# An antibody Fv against a phage DNA methyltransferase

The target is an adenine-specific DNA methyltransferase, or possibly one domain of it, from an unclassified Caudoviricetes phage.

Target sequence: MVTAQGELRFLGGIMDKLWKIADAMKRAAERDSHAGLYAEREDLASEISRYESWEDEGQRYGEPKPERPTLKSVNDALKFHGYKWNARSGEVVKA

Starting Fv: VH: QVQLLQSGAELVRPGASVTLSCKASGYNFTKSNVHWVKQTPVRGLDWIGAFYLYIDSPASNQKVKGRAILTADKSSSTAYMELRSLTSEDSAVYYCTRFIYDPEEDVWGTGTTVTVSS VL: DVLMTQTPLSLPVSLGGQASISCRSSQSVVDSDGTNELEWYLQKPGQSPKLLIYKGSNRLSGVPDRFSGSGSGTDFTLKISRVETEDLGVYYCFQALHEPFTFGGGTKLEIK

Here is the predicted structure of the unmutated complex.
């Protein structure tokens, strides 16, 4: 019987993961005094918020779907700044 | 001394709830994470979920993951997992752990045995 | 979810012999930087799991060099040469790339 195992597992959505990465980017940028990474985090948070607003309101009014960040786009941005996301630790670290 | 101290064994009835605790010492709890792992003889180790403490965003002070509710108290450096609507399948040893990017710094708790019995 | 399939489930060995444990994942566990997010744990009776190998092949400090991890992508192997009594217990592979993170079913290493 798999029920207890499956019922106890974390099943977060993509938006929850993107917020987790944004928070980790902020911590890494502060830790390393890295203004570029901090700006990247602010851009990511803005993009997530814009998409969430569209889902909650703009979709109802027929507004164009905004571009949602993807794990790939976030990983590419991190790589550009010499960083990577580590899922195991929940940290953004220097690559 | 870095350690995770887990609460003592629990004997509970089906349909009840239980709250397991995991107290951290020797490191900055608020800059870290807590993962929960279930172990049974039949299925072995099974990762349940995680609670991340070092993030300033308006993260929930609790997370619901299936029948498990994950919370933490930063002032006491203690993480909690509440298991609701218990069945015999929930009888297990439950570990808390901290995963760090440098795995030399990982910490595992000692485990809490939960027995669900009529 | 990523399914981690370990074989064998039980592995009897002679002291001084060699053991080989296979772990296969249903999806690649290669991270964006090319590293394998694959770990091997040993759990002895009455103890918490202990990490032996991380990122597929890196031994944790204090782990003897007779423990060797290899493989990449979806197919990984733990080899133990010159098996000693302290090596007995249950071995688990673990992937920490795709949430939910998942363990293999375990391999019990025991004396013939």
């Amino acid at each position: 019987m798999v029920t207890a195992q499956g019922e106890l597992r974390f099943l977060g959505g993509i938006m929850d993961k993107l917020w987790k990465i944004a928070d980790a980017m902020k911590r890494a940028a502060e830790r390393d005094s890295h203004a570029g990474l901090y700006a990247e985090r602010e851009d990511l948070a803005s993009e997530i918020s814009r998409y969430e607003s569209w889902e909650d309101e703009g979709q109802r009014y027929g507004e164009p779907k905004p571009e949602r960040p993807t794990l790939k786009s976030v990983n590419d941005a991190l790589k550009f700044h010499g960083y990577k996301w580590n899922a195991r630790s929940g940290e953004v670290v220097k690559a | 001394q870095v350690q995770l101290l887990q609460s003592g064994a629990e004997l509970v009835r089906p349909g009840a709830s239980v709250t397991l605790s995991c107290k951290a010492s020797g490191y900055n709890f608020t800059k870290s994470n807590v993962h929960w792992v279930k172990q049974t003889p039949v299925r072995g180790l099974d990762w349940i979920g995680a609670f991340y403490l070092y993030i300033d965003s308006p993260a929930s002070n609790q997370k619901v993951k299936g029948r498990a509710i994950l919370t933490a108290d930063k002032s006491s450096s203690t993480a909690y997992m509440e298991l609701r609507s218990l069945t015999s399948e929930d009888s297990a040893v439950y570990y808390c752990t901290r995963f760090i990017y440098d795995p030399e710094e990982d910490v595992w708790g000692t485990g809490t045995t939960v027995t669900v019995s009529s | 979810d990523v399914l981690m399939t370990q074989t064998p489930l039980s592995l009897p060995v002679s002291l001084g012999g060699q053991a080989s444990i296979s772990c296969r994942s249903s999806q690649s566990v290669v991270d964006s930087d090319g590293t394998n997010e694959l770990e091997w744990y040993l759990q002895k009776p009455g103890q918490s799991p202990k990490l032996l190998i991380y990122k597929g092949s890196n031994r944790l400090s204090g782990v003897p060099d007779r423990f060797s991890g290899s493989g990449s992508g979806t197919d990984f192997t733990l080899k133990i040469s010159r098996v000693e009594t302290e090596d007995l217990g249950v071995y688990y592979c673990f992937q920490a790339l795709h949430e939910p993170f998942t363990f293999g079913g375990g391999t019990k290493l025991e004396i013939k």

The site combines a helical face around K20 and R27 with the strands and loop running from K84 to V93. Every structure here is predicted, and every binding outcome is computed from those structures rather than measured. Binder residues carry VH or VL and are numbered sequentially along each chain, not by an antibody scheme. Unprefixed residues belong to the target.

## The VH loops across the site

Step 1 is VH K31->E + VH N33->S + VH Y54->R. VH K31 grazes R27, VH N33 hydrogen-bonds to the S89 backbone, and VH Y54 lies against R27 while bonding to the G90 backbone. The combination makes predicted binding weaker. VH R54 forms a salt bridge with E91, but the pose shifts and VH Y101 loses K84, which may outweigh the gain.

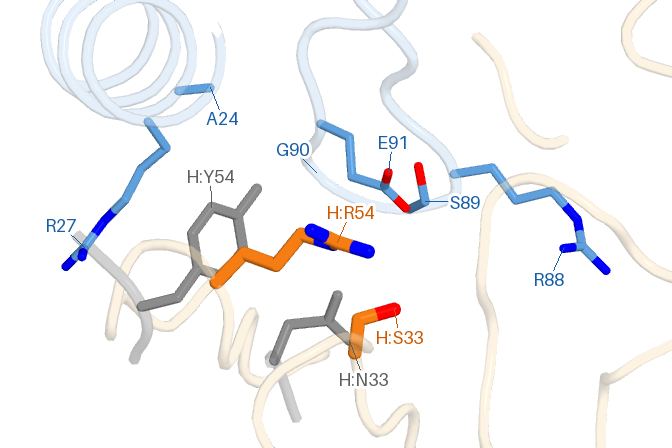
VH Y54->R and VH N33->S near target R27, R88, S89 and E91, with old side chains gray, new ones orange and target residues blue. Here and below, any dashes link polar atoms that lie close in one sampled model; the description keeps to bonds found in a majority of the models.

Step 2 is VH Y52->F + VH P103->M. The tyrosine rests on K20, and the proline brushes R88. Predicted affinity goes down sharply. No reliable pose emerges, so contacts cannot show whether the missing hydroxyl or a more flexible CDR-H3 is responsible.

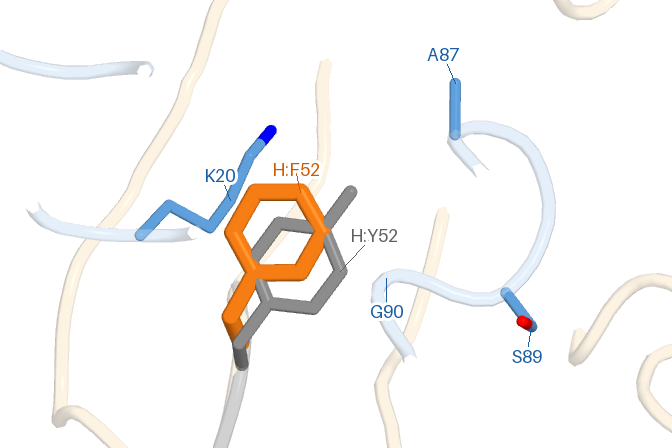
VH Y52->F, overlaid on the earlier pose, with target K20, A87, S89 and G90.

Step 3 is VH Y101->Q + VH D106->Q. VH Y101 covers K84, N86 and V93 and hydrogen-bonds to K84, while VH D106 pairs with R88. The computed verdict is strongly unfavorable. The Fv cannot be placed with confidence, plausibly because it loses a broad ring and a complementary charge together.

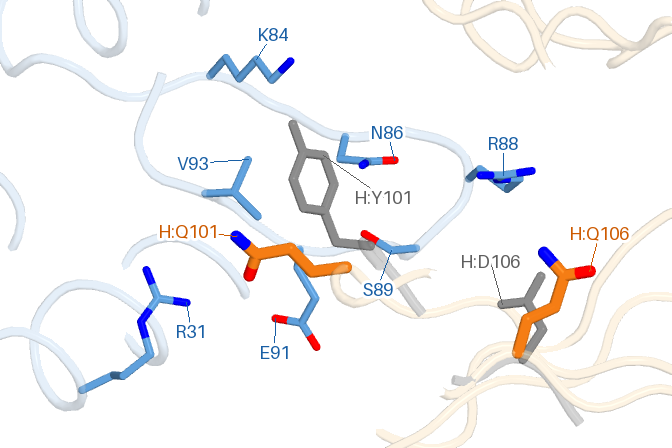
VH Y101->Q and VH D106->Q with target K84, N86, R88 and V93.

Step 4 is VH S57->A + VH Y101->G + VL T102->L. It replaces the same tyrosine, a serine skimming D23 and a threonine without lasting target contact. Following these mutations, modelled binding is greatly reduced. The pose is uncertain, and loss of the ring is a likely cause, though it is not isolated.

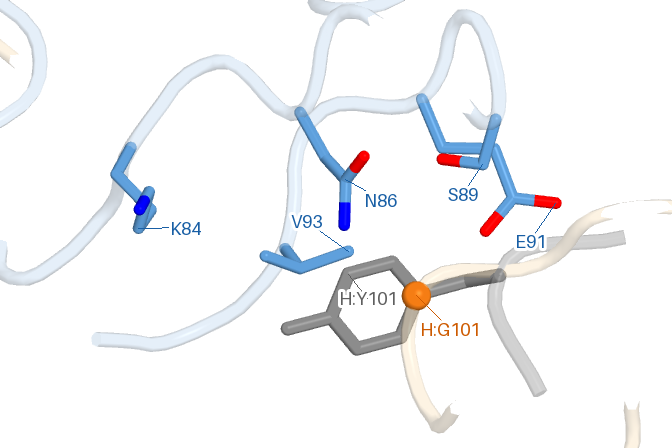
VH Y101->G with target K84, N86 and V93.

Step 5 is VH K31->E + VH Y54->F. Both original residues touch R27, the lysine only lightly, and the tyrosine also bonds to the G90 backbone. This variant is predicted to be a stronger binder than the start and becomes the best design so far. In a shifted pose, VH F54 sits against A24, R27 and G90, while VH E31 only grazes R27. Nonpolar packing may make up for the lost hydrogen bond, and removing the lysine may ease repulsion from R27.

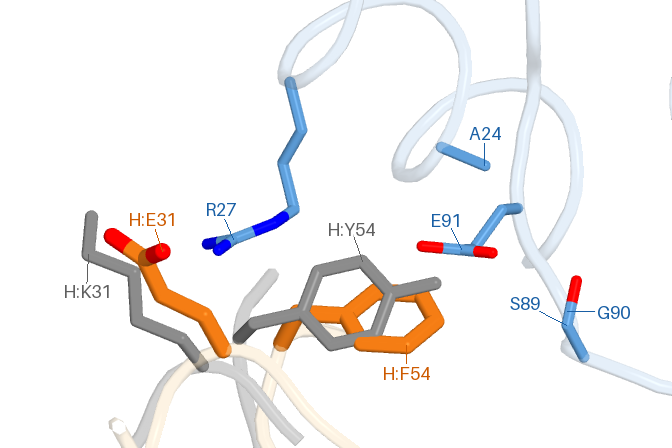
VH Y54->F and VH K31->E with target A24, R27 and G90.

## Around R88 and K84

Step 6 is VH F99->Q + VL A96->Y, at positions that both press against R88. With these mutations, the Fv is expected to bind far less strongly. No dependable pose is found. A polar glutamine and a much larger tyrosine may spoil the space that holds the arginine.

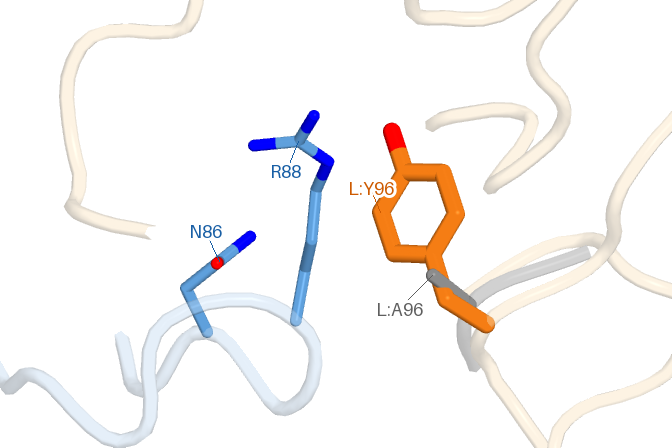
VL A96->Y, overlaid on the earlier pose, with target N86 and R88.

Step 7 is VH S57->G + VH Y101->F + VH D106->N. The VH S57 backbone bonds to D23, VH Y101 hydrogen-bonds to K84 alongside its ring contacts, and VH D106 pairs with R88. The set makes computed binding weaker. VH F101 keeps the ring contacts without the K84 bond, VH N106 hardly reaches R88, and VH G57 loses contact as the pose shifts. Ring packing alone seems unable to offset these polar losses.

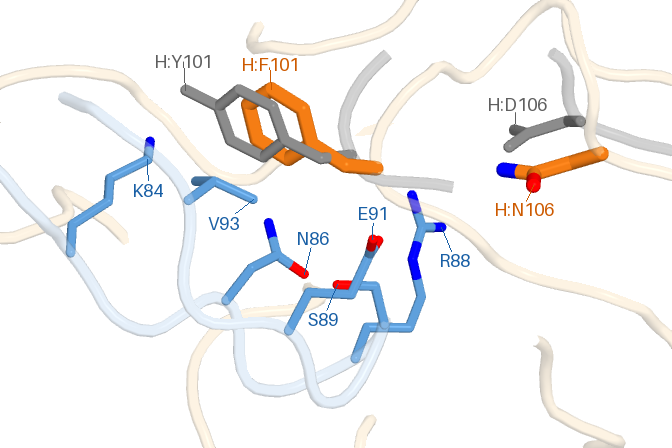
VH Y101->F and VH D106->N with target K84, N86, R88 and V93.

Step 8 is VH N33->S + VH F99->L + VL D33->S. The asparagine bonds to the S89 backbone, the phenylalanine flanks R88, and the aspartate forms a salt bridge with K84. Predicted affinity goes up, and all three mutations are carried forward. VH L99 still flanks R88, VL S33 hydrogen-bonds to K84, and VH S33 brushes R88 and S89. Smaller side chains may let the Fv settle better: the pose shifts, VH I55 reaches A24, and VL K55 no longer lies near the like-charged K84.

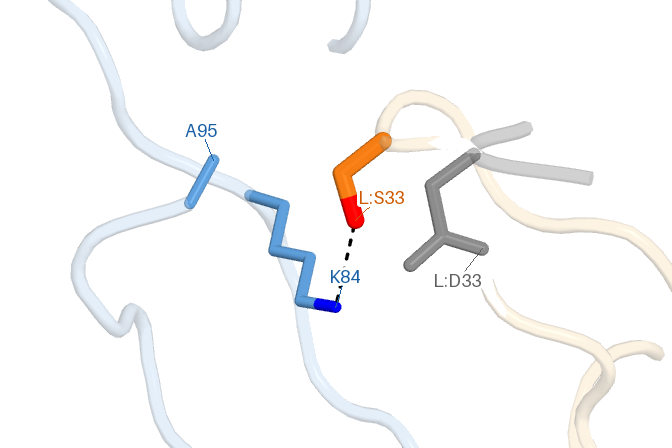
VL D33->S with target K84 and A95.

## CDR-H2 and the VL loops

Step 9 is VH F54->R + VL E37->Y. VH F54 lies against R27 and E91, and VL E37 has only marginal contact with N86. The predicted verdict is strongly unfavorable. VH R54 pairs with E91 and VL Y37 hydrogen-bonds to K84, while VL D31 loses its packing there. The tyrosine may disturb CDR-L1, but the contacts do not explain so large a drop.

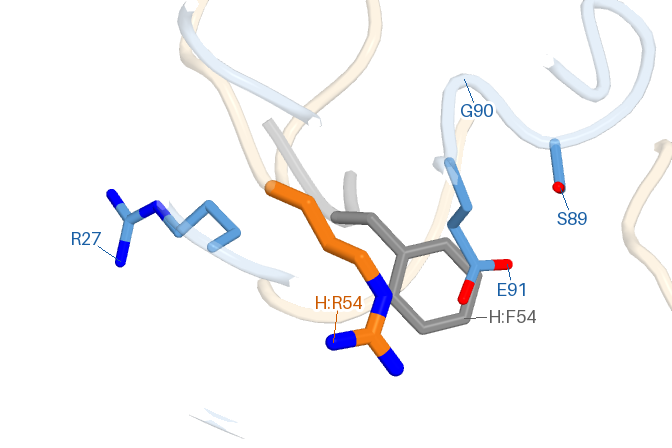
VH F54->R with target R27, S89, G90 and E91.

Step 10 is VL D31->N + VL F101->G. VL D31 forms a salt bridge with K84, and VL F101 covers A87. After this change, predicted binding is greatly reduced. The complex has no trustworthy pose, perhaps because a charge pair disappears just as glycine leaves a cavity beside A87.

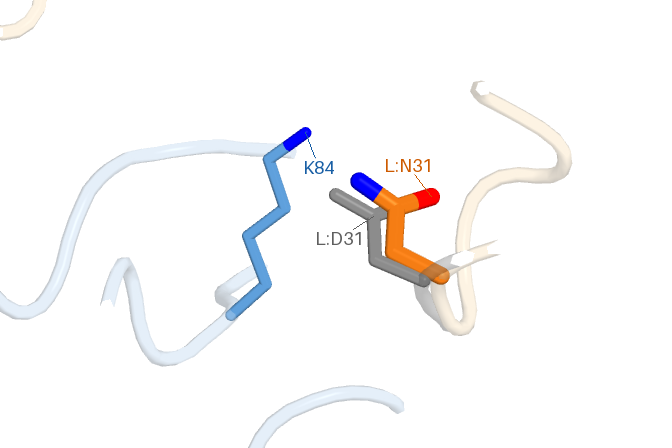
VL D31->N, overlaid on the earlier pose, with target K84.

Step 11 is VH F54->R + VH I100->E. VH F54 contacts R27 and E91, and VH I100 bonds to R88 through its backbone. The variant is a stronger predicted binder than the best design so far and replaces it. VH R54 pairs with E91 and bonds to the S89 backbone, VH E100 keeps the backbone bond, and VH E31 gains a salt bridge with R27. These gains apparently outweigh placing VH R54 near R27 and VH E100 near E91, both like-charge pairings. Since the arginine also reaches E91 in steps 1 and 9, its value probably depends on the accompanying residues.

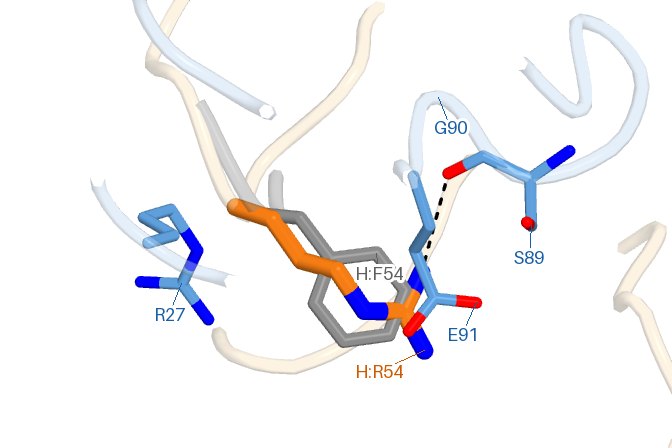
VH F54->R beside target R27, S89, G90 and E91.

Step 12 is VH I55->F + VL S32->Q + VL F101->I. VH I55 nestles against K20, D23 and A24, the VL S32 backbone bonds to K79, and VL F101 covers A87. Bearing these mutations, the Fv is modelled to bind far less strongly. Its placement is unresolved. A ring may be too bulky against the helix, or isoleucine may fit A87 poorly.

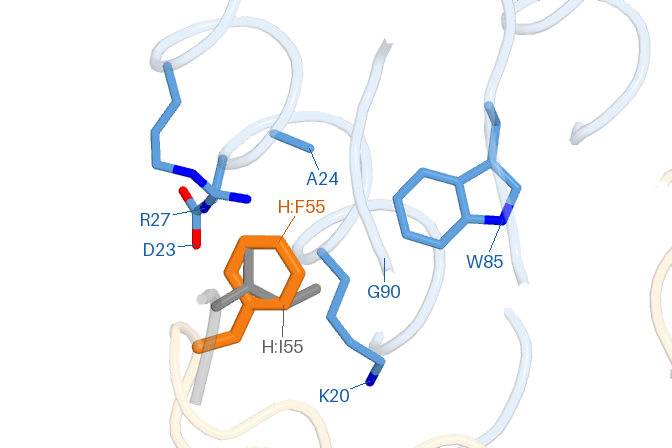
VH I55->F with target K20, D23, A24 and W85.

## The R88 loop and its flanks

Step 13 is VH H35->Q + VH E100->T. VH H35 leans on R88 and bonds to its backbone, while the VH E100 backbone also bonds to R88. The pair makes predicted binding much weaker. Both hydrogen bonds survive, but the histidine's packing is gone, the pose shifts, and VH E31 and VH S33 lose their bonds to R27 and R88, respectively. The cost likely comes from this wider rearrangement.

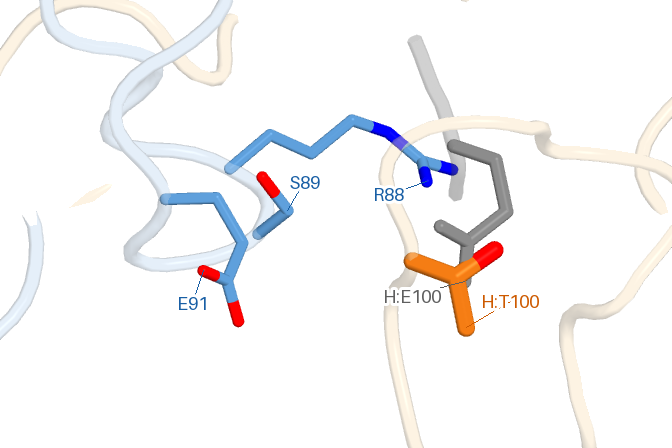
VH E100->T with target R88, S89 and E91.

Step 14 is VH E31->R + VH R54->F + VH E100->S. VH E31 pairs with R27, VH R54 pairs with E91, and the VH E100 backbone bonds to R88. Computed affinity falls steeply. VH F54 still contacts R27 and E91, and VH S100 keeps the backbone bond, but both salt bridges vanish. Poorer charge matching is the likely reason.

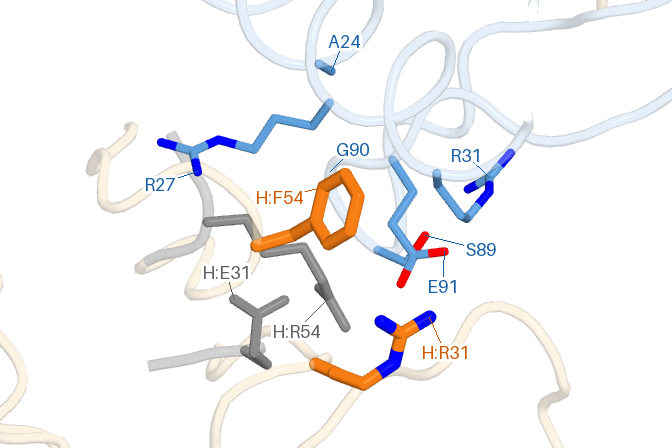
VH R54->F and VH E31->R with target A24, R27 and E91.

Step 15 is VH L99->G + VL S33->N. The leucine flanks R88, and the serine hydrogen-bonds to K84. The modelled verdict is strongly unfavorable. No convincing pose results. Asparagine can still form hydrogen bonds, so the missing leucine side chain is the more plausible cause, though neither is tested alone.

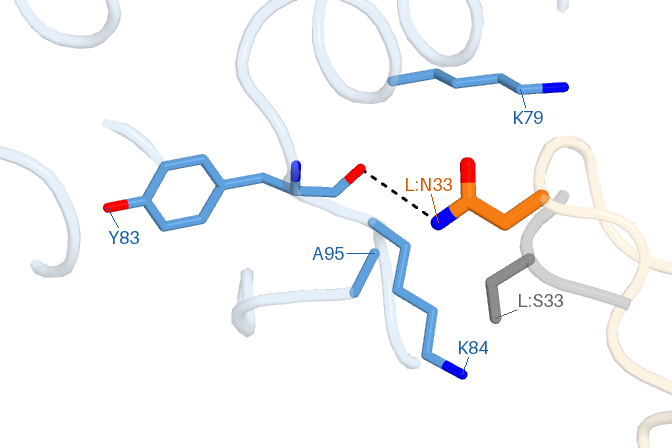
VL S33->N with target K79, Y83, K84 and A95.

Step 16 is VH D106->E + VL S33->T. VH D106 forms a salt bridge with R88, and VL S33 bonds to K84. Following these mutations, predicted binding is essentially unaltered, and the best design so far is kept. VL T33 preserves the K84 bond. VH E106 loses steady contact, but VL E37 now pairs with R88, which may compensate.

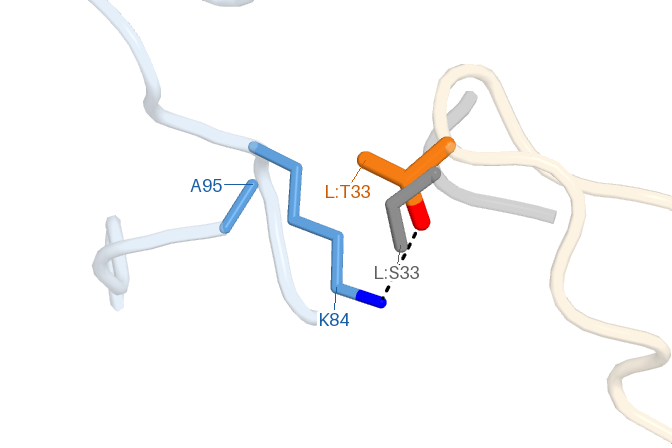
VL S33->T with target K84 and A95.

Step 17 is VH S33->D + VH R54->F + VH L99->F. VH S33 bonds to the R88 backbone and touches S89, VH R54 spans R27, S89 and E91, and VH L99 flanks R88. This variant is predicted to be a far weaker binder than the best design so far. It adopts a different pose, with VH F54 at L71, K72 and N75. Both phenylalanines are tolerated earlier, so a charged aspartate facing the loop backbone is a reasonable but unproven suspect.

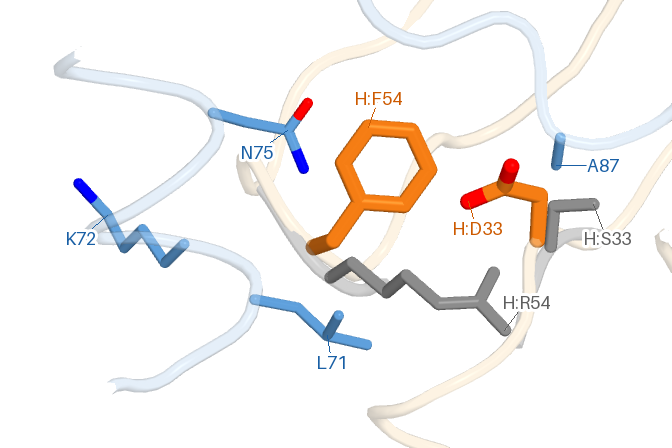
VH R54->F and VH S33->D with target L71, K72, N75 and A87, the earlier binder overlaid on the variant's pose.

## The whole interface

The best design overall comes from step 11, and its predicted binding is far stronger than that of the start, with a confidently modelled interface. It carries VH K31->E + VH N33->S + VH Y54->R + VH F99->L + VH I100->E + VL D33->S.

Final Fv: VH: QVQLLQSGAELVRPGASVTLSCKASGYNFTESSVHWVKQTPVRGLDWIGAFYLRIDSPASNQKVKGRAILTADKSSSTAYMELRSLTSEDSAVYYCTRLEYDPEEDVWGTGTTVTVSS VL: DVLMTQTPLSLPVSLGGQASISCRSSQSVVDSSGTNELEWYLQKPGQSPKLLIYKGSNRLSGVPDRFSGSGSGTDFTLKISRVETEDLGVYYCFQALHEPFTFGGGTKLEIK

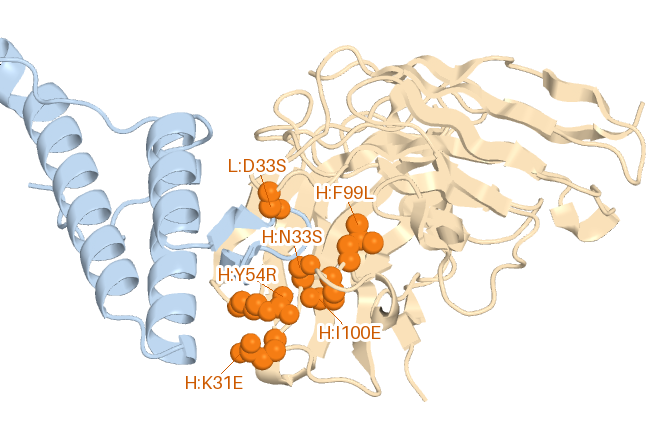
The final complex, with the target pale blue, the binder pale orange and side chains that differ from the start as orange spheres.

Because every step combines mutations, preferences at single positions remain inferences. The predictions favor enclosing R88 with acids at VH D106 and VL E39 and close packing from VH H35, VH L99, VH P103 and a small VL A96, with a small, neutral VH S33 at the loop backbone. They favor aromatic rings nearby: VH Y101 over K84, N86 and V93, VL F101 over A87, and VH Y52 between K20 and the loop. K84 is best met by acidic VL D31 and a small hydroxyl side chain at VL position 33. Toward the helix, the favored arrangement is aliphatic VH I55, acidic VH E31 opposite R27, and VH R54 opposite E91, the last only in designs that also carry VH E100.

The predictions disfavor combinations that replace packing side chains with glycine, add bulk at VL A96 or VH I55, neutralize VH D106 or VL D31, or gain a salt bridge at the expense of the surrounding fit.